Reading a nanobody interface on a phage connector protein

The starting design is a 123-residue nanobody that sits against a mostly helical surface of its target, a phage gp6-like head-tail connector protein from Eubacteriales. Every structure and every effect on binding described here is inferred by computation, and none has been observed in an experiment.

The target sequence is: MLEEVKEVLKITWDDEDVMLQRMIDQAKAYLQDLAGIELDFETASLEKGLLLDRCRYVYNNATEYFEENFQREILRMQLKAAANEKKEAMEND

The starting nanobody is: QVQLQESGGGLVQAGGSLRLSCTTSGFISSINALSWFRQAPGEEREFVGAILAKGGYTDYADSVKGRFTISRDNAKNTFYLQMNSLKTEDTAVYYCAALVPLSSGSRRLELYWGQGTQVTVSS

Structure prediction before any mutation:
């Protein structure tokens, strides 16, 4: 994930790696709070895309615009999460 | 709780149009988004489209984009799926669903589902 974030931000230096990893961890926590479940950010294209875009907005001090600009993607994430949660509950019964 | 009731399903020829309605009742002020899903026989329920309760932004599955339109009438607590240029592949049971916070102030969300309405597109 760190390398993908650095690629999106066009960062070729390592001096910010600790800060960037902390930013990634906080962005994951933010998105999982919005979804209400743990998310897969490595293989799922929707969730990975939102993570990369969240990191870009955080890095550029633009977080106040994130939810407005990604309303559609956030909605799809939340709908998918709510539907999958019901499926998992039925399987564990 | 939120209650949903679909109507307007039926039989239509390919290339035709049909409008589905979904009437909402109960604690409707807490609805974050309204959506349409569909399920063909032997398949999983699939996302069709949604509208945010605030701002009115819409999202559609690629398979229906440009043919289907979601709209709402807040005075009637009803939202619609206008389906144009229908194809036989659109044959399914169509469900409306409401995305609602689990409790006041909660970020955790759940879906409340209608009972479904059958849409059959003949060639």
């Amino acid at each position: 994930m760190l390398e993908e974030v650095k690629e999106v931000l066009k960062i070729t230096w390592d001096d910010e790696d600790v800060m960037l990893q902390r930013m990634i961890d906080q962005a994951k926590a933010y998105l999982q709070d919005l979804a209400g479940i743990e998310l897969d950010f490595e293989t799922a294209s929707l969730e990975k895309g939102l993570l990369l875009d969240r990191c870009r907005y955080v890095y550029n001090n633009a977080t106040e615009y994130f939810e407005e600009n990604f309303q559609r993607e956030i909605l799809r994430m939340q709908l998918k999460a709510a539907a999958n949660e019901k499926k998992e509950a039925m399987e564990n019964d | 709780q939120v209650q949903l009731q679909e109507s307007g399903g039926g039989l239509v020829q390919a290339g035709g149009s049909l409008r589905l309605s979904c009437t909402t009742s109960g604690f409707i002020s807490s609805i974050n988004a309204l959506s349409w899903f569909r399920q063909a026989p032997g398949e999983e329920r699939e996302f069709v489209g949604a509208i945010l309760a605030k701002g009115g932004y819409t999202d559609y599955a690629d398979s229906v984009k440009g043919r289907f339109t979601i709209s709402r009438d807040n005075a009637k607590n009803t939202f619609y799926l206008q389906m144009n240029s229908l194809k036989t592949e659109d044959t399914a049971v169509y469900y409306c669903a409401a995305l609602v916070p689990l409790s006041s102030g909660s970020r955790r969300l759940e879906l409340y589902w209608g009972q479904g309405t059958q849409v059959t597109v003949s060639s």

Residues are numbered sequentially along each chain, without an antibody numbering scheme. The binder's S35, F47 and L99 gather around target L79. In CDR2, L52 and Y57 rest against target Q71, while D59 forms salt bridges with target R72 and R76. In CDR3, L111 lies on target A82 and A83, and R107 and R108 pair with target D33 and E85, respectively. Each variant is built on, and compared with, the best design so far, called the template.

What happens with Y to W at position 57 together with L to K at position 109? Predicted affinity stays about the same, and the template is kept. The ring at 57 moves from target Q71 to R72, and the lysine touches target Q78 as the leucine did. Binder R107 loses its salt bridge to target D33, and F47 its contact with target L79, at no evident net cost.

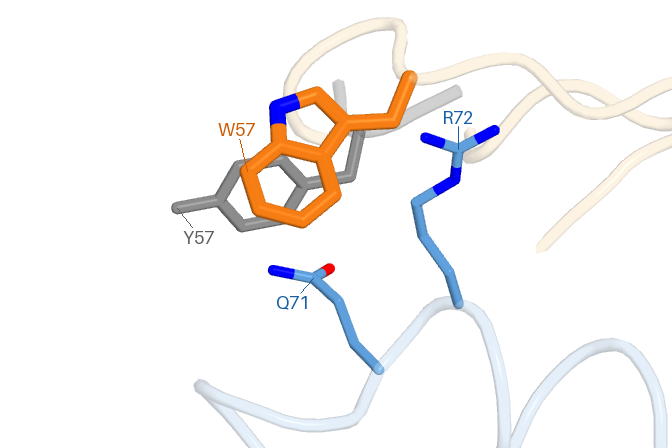
Y to W at position 57 beside target Q71 and R72, with the old side chain gray, the new one orange and target residues blue. These views use one predicted model apiece and draw its polar contacts as dashes; only those that persist from model to model count as bonds in the text.

How does R to W at position 107 fare? Predicted affinity decreases. The arginine lies against target D33 and pairs with its charge, whereas the variant cannot be placed reliably. Since the previous variant gave up that salt bridge without apparent harm, the bulk of tryptophan may matter more than the missing charge.

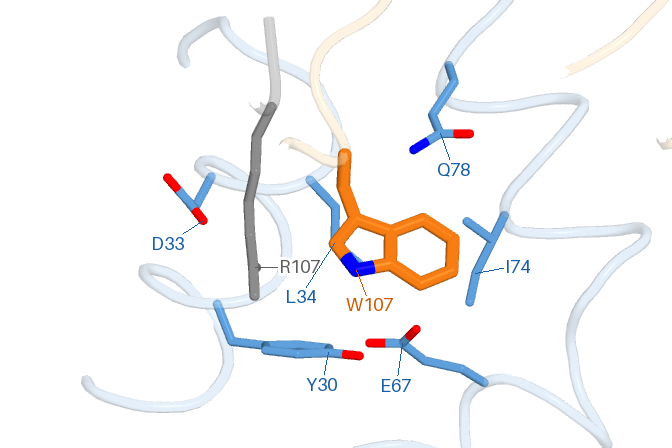
R to W at position 107, laid onto the template's pose, near target Y30, D33, L34 and Q78.

What about L to F at position 99? This is a predicted loss. The leucine nestles against target Q78 and L79, and with phenylalanine no dependable arrangement of the complex emerges. A rigid ring may need more room than this spot offers.

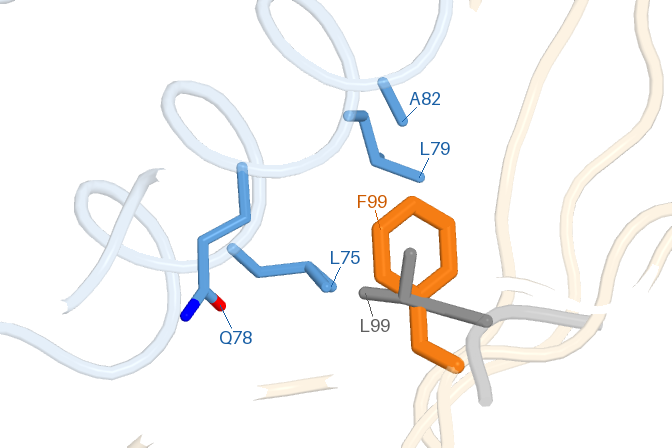
L to F at position 99, with target L75, Q78, L79 and A82.

How does CDR2 take L to I at position 52 with T to Q at position 58? Predicted affinity goes down. In the template, L52 touches target Q71 and L75, and the backbone of T58 hydrogen-bonds to target R72. The variant's placement is uncertain, and neither replacement can be blamed alone.

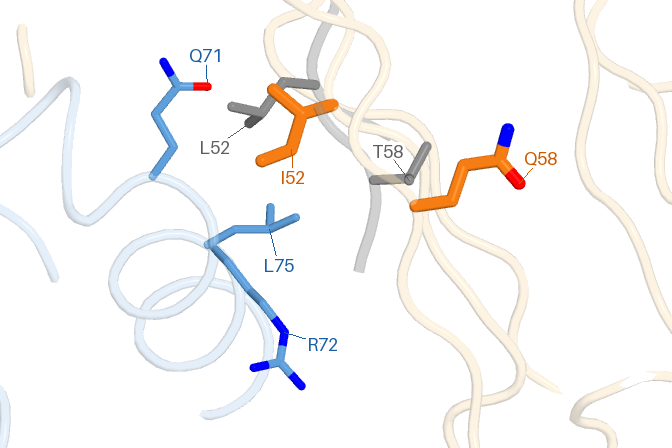
L to I at position 52 and T to Q at position 58, with target Q71, R72 and L75.

What follows from L to R at position 111? The result is a large predicted loss. The leucine covers target A82 and A83, whose methyl groups offer nothing to a charge. That mismatch is a plausible cause, though the variant has no trustworthy pose to confirm it.

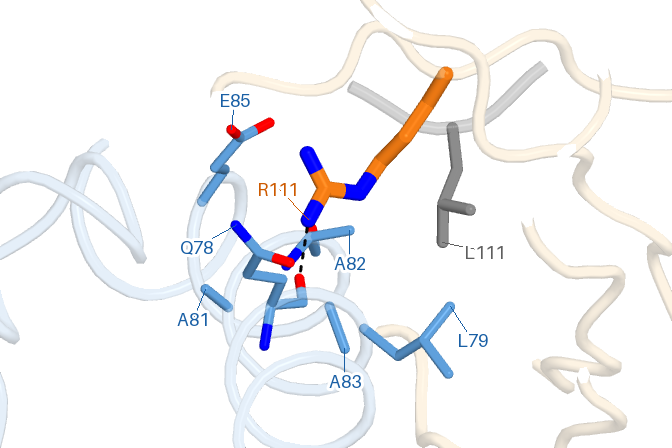
L to R at position 111, with target Q78, L79, A82, A83 and E85.

And L to W at position 99? Predicted affinity decreases sharply. The leucine's fit against target Q78 and L79 gives way to an unsettled complex. Tryptophan is larger than phenylalanine and fares worse, which suggests crowding.

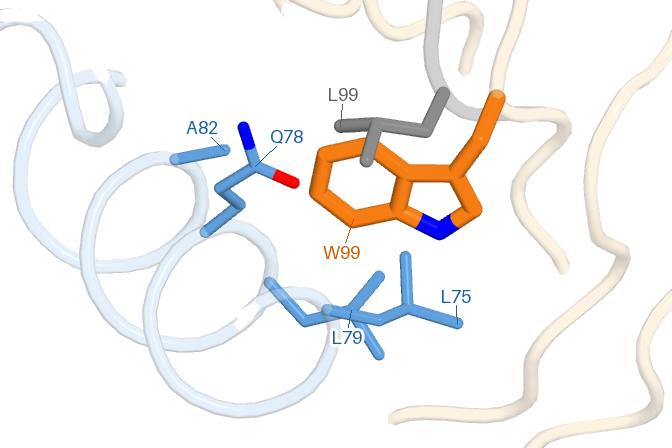
L to W at position 99, with target L75, Q78, L79 and A82.

What does E to F at position 110 do? It brings a predicted gain, and this variant becomes the template. The CDR3 glutamate only grazes target A82, and the phenylalanine only grazes target A82 and K86, so the contacts do not explain the result.

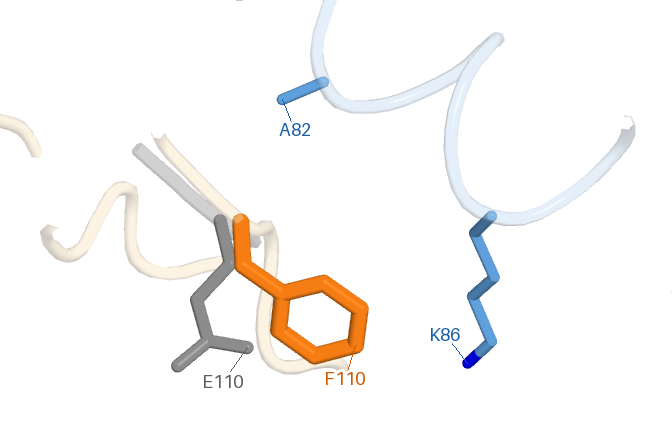
E to F at position 110, with target A82 and K86.

What comes of R to T at position 107 with R to E at position 108? Predicted affinity decreases. T107 still touches target D33 but cannot form a salt bridge, and E108 puts a negative charge near target E85, the arginine's former partner. A new contact between binder W113 and target A83 does not make up the difference. Repulsion is a reasonable suspect, although the two replacements are not separated here.

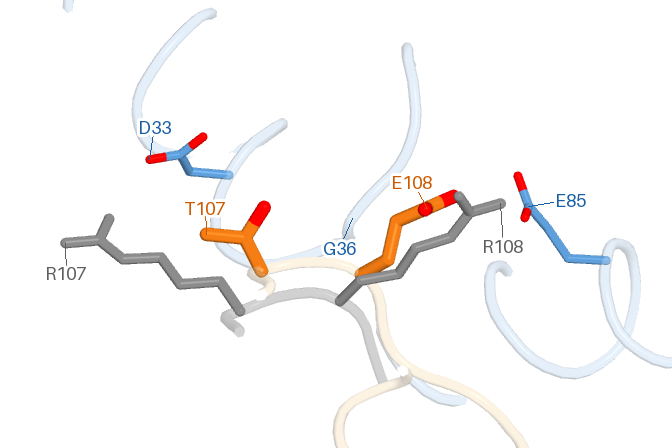
R to T at position 107 and R to E at position 108, with target D33, G36 and E85.

Where does L to W at position 111 lead? Predicted affinity increases, and W111 joins the template. Where leucine covered target A82 and A83, tryptophan spreads over target Q78, L79 and A82 and hydrogen-bonds to the backbone of Q78. A broad ring carrying a hydrogen-bond donor seems well suited to this stretch of helix. The whole binder also shifts: framework F37 meets target L79, A82 and A83, while S35 leaves target L79, F47 leaves target R76, and D59 no longer lies against target R72.

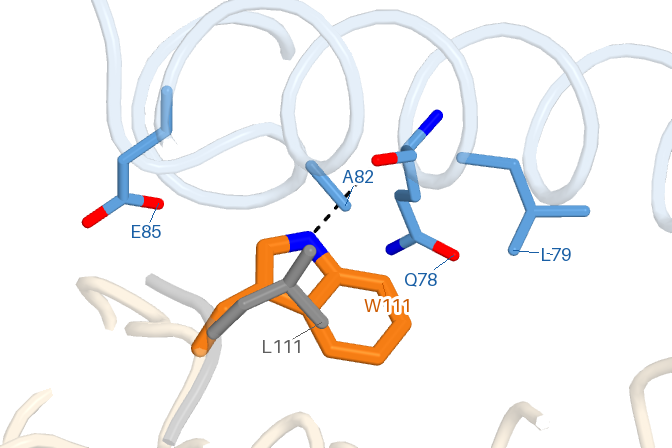
L to W at position 111, with the old binder laid onto the new pose, near target Q78, L79, A82 and E85.

In this new pose, what is the effect of R to N at position 108? Predicted affinity is essentially unchanged, so R108 stays. The arginine now rests on target D33 and G36 and hydrogen-bonds to the G36 backbone, while asparagine hardly reaches either. Binder R107 picks up target Y30 as R45, A50 and Y57 each give up a contact. The arginine's hydrogen bond appears dispensable.

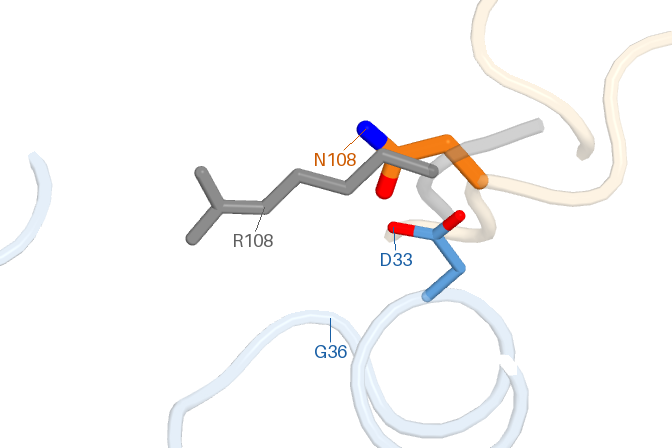
R to N at position 108, with target D33 and G36.

What would you expect from L to I at position 109? The predicted loss is large. L109 leans on target L34 and makes a backbone-to-backbone hydrogen bond with target D33, but the variant finds no reliable placement. Isoleucine branches right next to the backbone, which may disturb that close approach of the two chains.

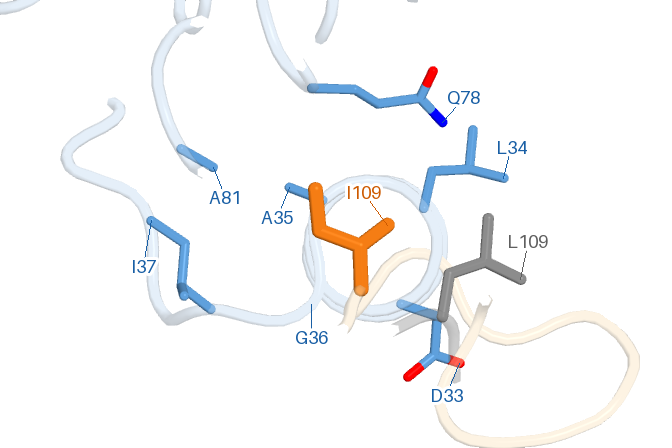
L to I at position 109, laid onto the template's pose, near target D33, L34, G36 and Q78.

And from L to Y at position 109? Predicted affinity holds roughly level, and the template keeps its leucine. Tyrosine preserves both the backbone bond to target D33 and the contact with target L34, perhaps because, like leucine, it branches farther out. Elsewhere, binder R107 gains target Y30, while A50, Y57 and R108 each lose an interaction.

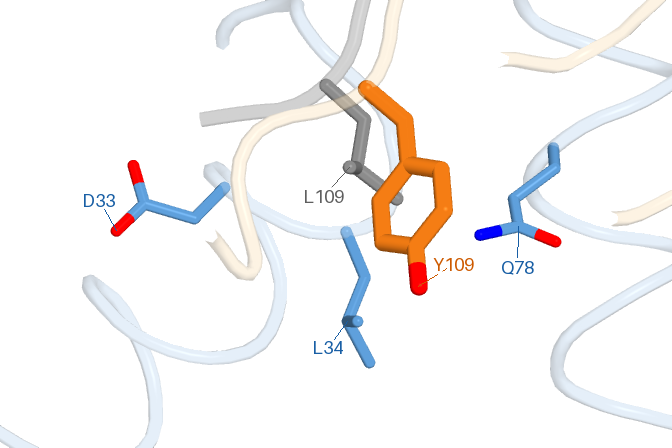
L to Y at position 109, with target D33, L34 and Q78.

How does Y to T at position 57 combine with F to E at position 110? Predicted affinity falls steeply. Y57 spans target Q71, R72 and L75, F110 just brushes target E85, and the variant's pose is unresolved. Threonine probably cannot cover what the ring does, but the other replacement undoes an earlier predicted gain, so both may contribute.

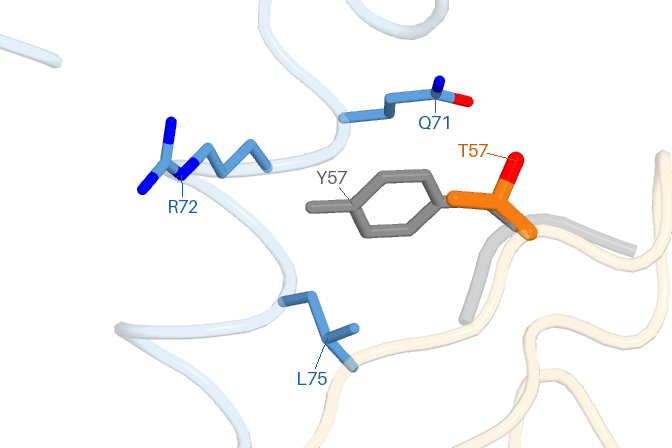
Y to T at position 57, laid onto the template's pose, near target Q71, R72 and L75.

What does L to Y at position 99 bring? It brings a large predicted loss. The leucine sits against target Q78 in this template, and the tyrosine variant cannot be positioned with any certainty. Phenylalanine, tryptophan and tyrosine all point the same way, suggesting that an aromatic ring fits poorly here in either pose.

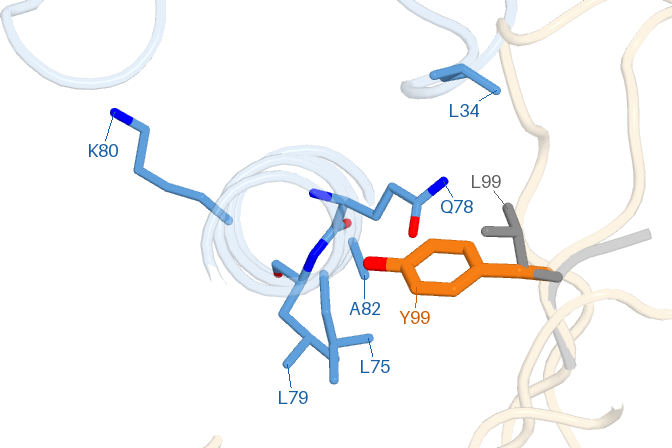
L to Y at position 99, laid onto the template's pose, near target L75, Q78, L79 and A82.

What of G to N at position 55 with R to T at position 107? The pair gives a predicted gain, and both enter the template. Glycine has no lasting contact, whereas N55 hydrogen-bonds to target Q71. R107 scarcely reaches target D33 in this pose, whereas T107 hydrogen-bonds to it. Binder W113 loses touch with target K86. Either new bond could be responsible, and the earlier variant with T107, which had a different pose and carried E108, cannot settle the matter.

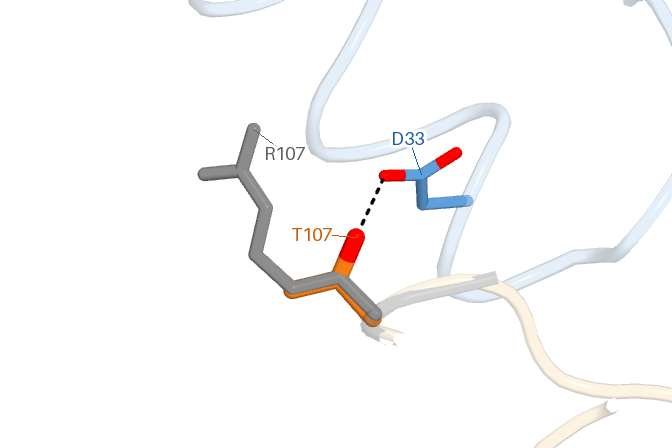
R to T at position 107, with target D33.

How do T to N at position 107 and L to F at position 109 fare together? Predicted affinity decreases. N107 loses the hydrogen bond to target D33, while F109 keeps the leucine's interactions with target D33 and L34. Binder R108 also lets go of target G36, though E44 gains a salt bridge with target K87. Since tyrosine is tolerated at 109, position 107 is the likelier cause, but it is not isolated.

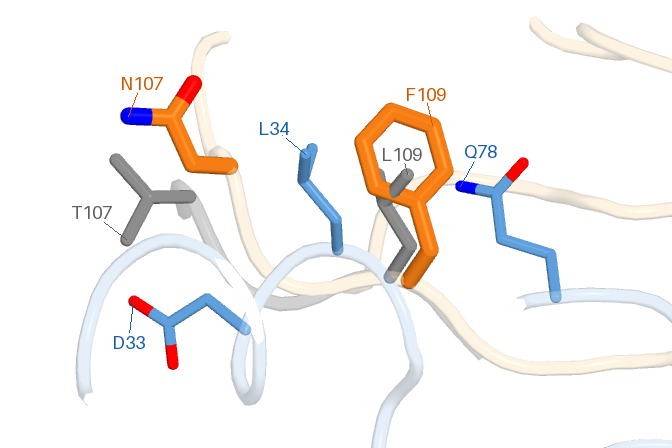
L to F at position 109 and T to N at position 107, with target D33, L34 and Q78.

What happens with L to F at position 52? Predicted affinity drops a long way. The leucine fits against target Q71 and L75, and no convincing complex is found with phenylalanine. Binder Y57 touches those same residues, so there may be no space for another ring.

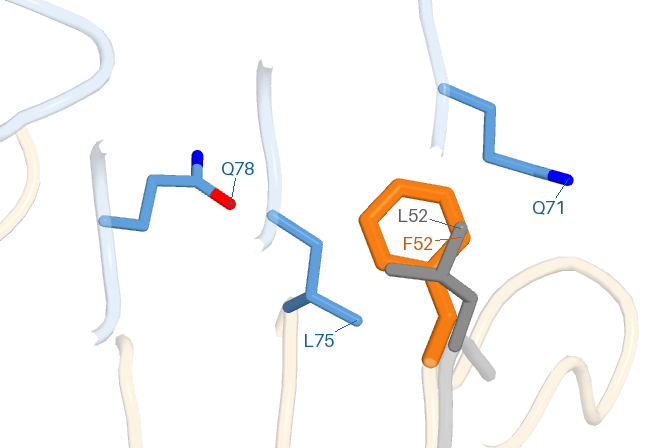
L to F at position 52, with target Q71, L75 and Q78.

How does the present template respond to W to L at position 111? It suffers a large predicted loss. Leucine returns to target A82 and A83, giving up the backbone hydrogen bond and the contacts with target Q78 and L79. The binder shifts, restoring starting contacts of F47 and D59 with target R76 and R72, but pulling F37 and A50 off target L79 and Y57 off target L75. The tryptophan therefore seems to hold the wider arrangement in place.

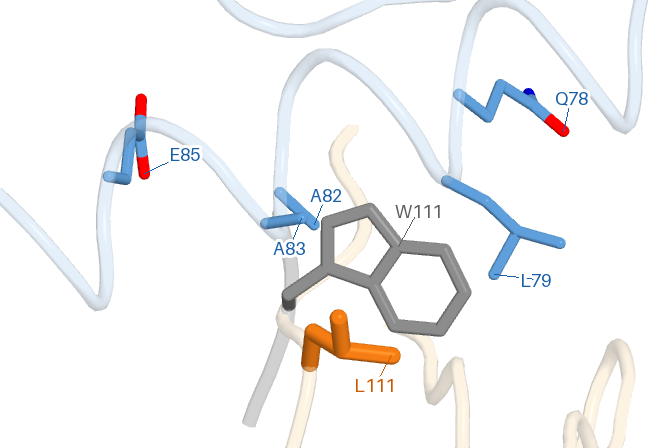
W to L at position 111, with target Q78, L79, A82, A83 and E85.

What results from A to V at position 50 with R to L at position 108? The outcome is a predicted loss, and the template stands. V50 touches target L75 and L79 just as alanine does, while L108 keeps target D33 but loses G36 and its hydrogen bond. Asparagine gave up that bond harmlessly, so crowding by valine or a nonpolar leucine beside an acid may matter more. The contacts cannot decide between them.

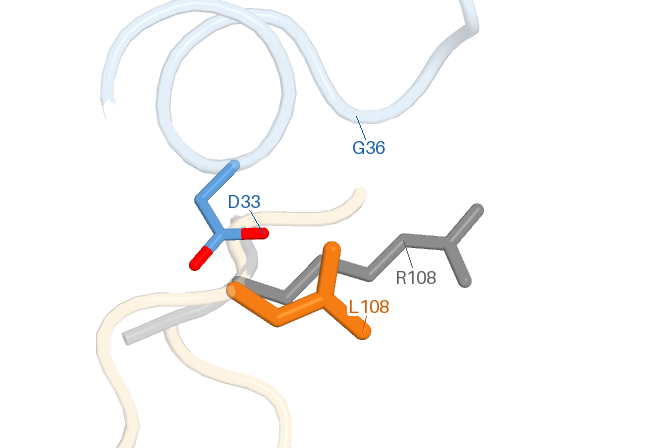
R to L at position 108, with target D33 and G36.

The best design overall carries G to N at position 55, R to T at position 107, E to F at position 110 and L to W at position 111. It shows a large predicted gain over the start, with moderate confidence in its modelled interface.

Its sequence is: QVQLQESGGGLVQAGGSLRLSCTTSGFISSINALSWFRQAPGEEREFVGAILAKNGYTDYADSVKGRFTISRDNAKNTFYLQMNSLKTEDTAVYYCAALVPLSSGSTRLFWYWGQGTQVTVSS

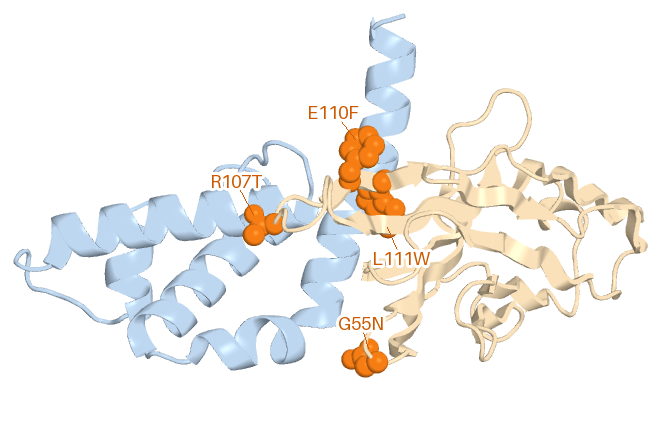
The whole final complex, with the target pale blue, the binder pale orange and side chains that differ from the start as orange spheres.

So what does this target want from a binder? The predictions favor nonpolar cover over target L75, L79 and A82, supplied by tryptophan at binder position 111 along with F37, F47, A50, L52 and the ring of Y57. They favor leucine at 52 and 99, and phenylalanine over glutamate at 110, for reasons the contacts leave open. At 109, leucine or tyrosine keeps the backbone paired with target D33. Around this core, they favor the small polar pair N55 and T107, bonded to target Q71 and D33, while binder D59 keeps a salt bridge with target R76 and position 108 accepts arginine or asparagine.

The predictions argue against aromatic rings at binder position 99, phenylalanine at 52, tryptophan at 107, isoleucine at 109, and leucine or arginine at 111. Glutamate and leucine at 108 also look unpromising, though each is seen only alongside another replacement.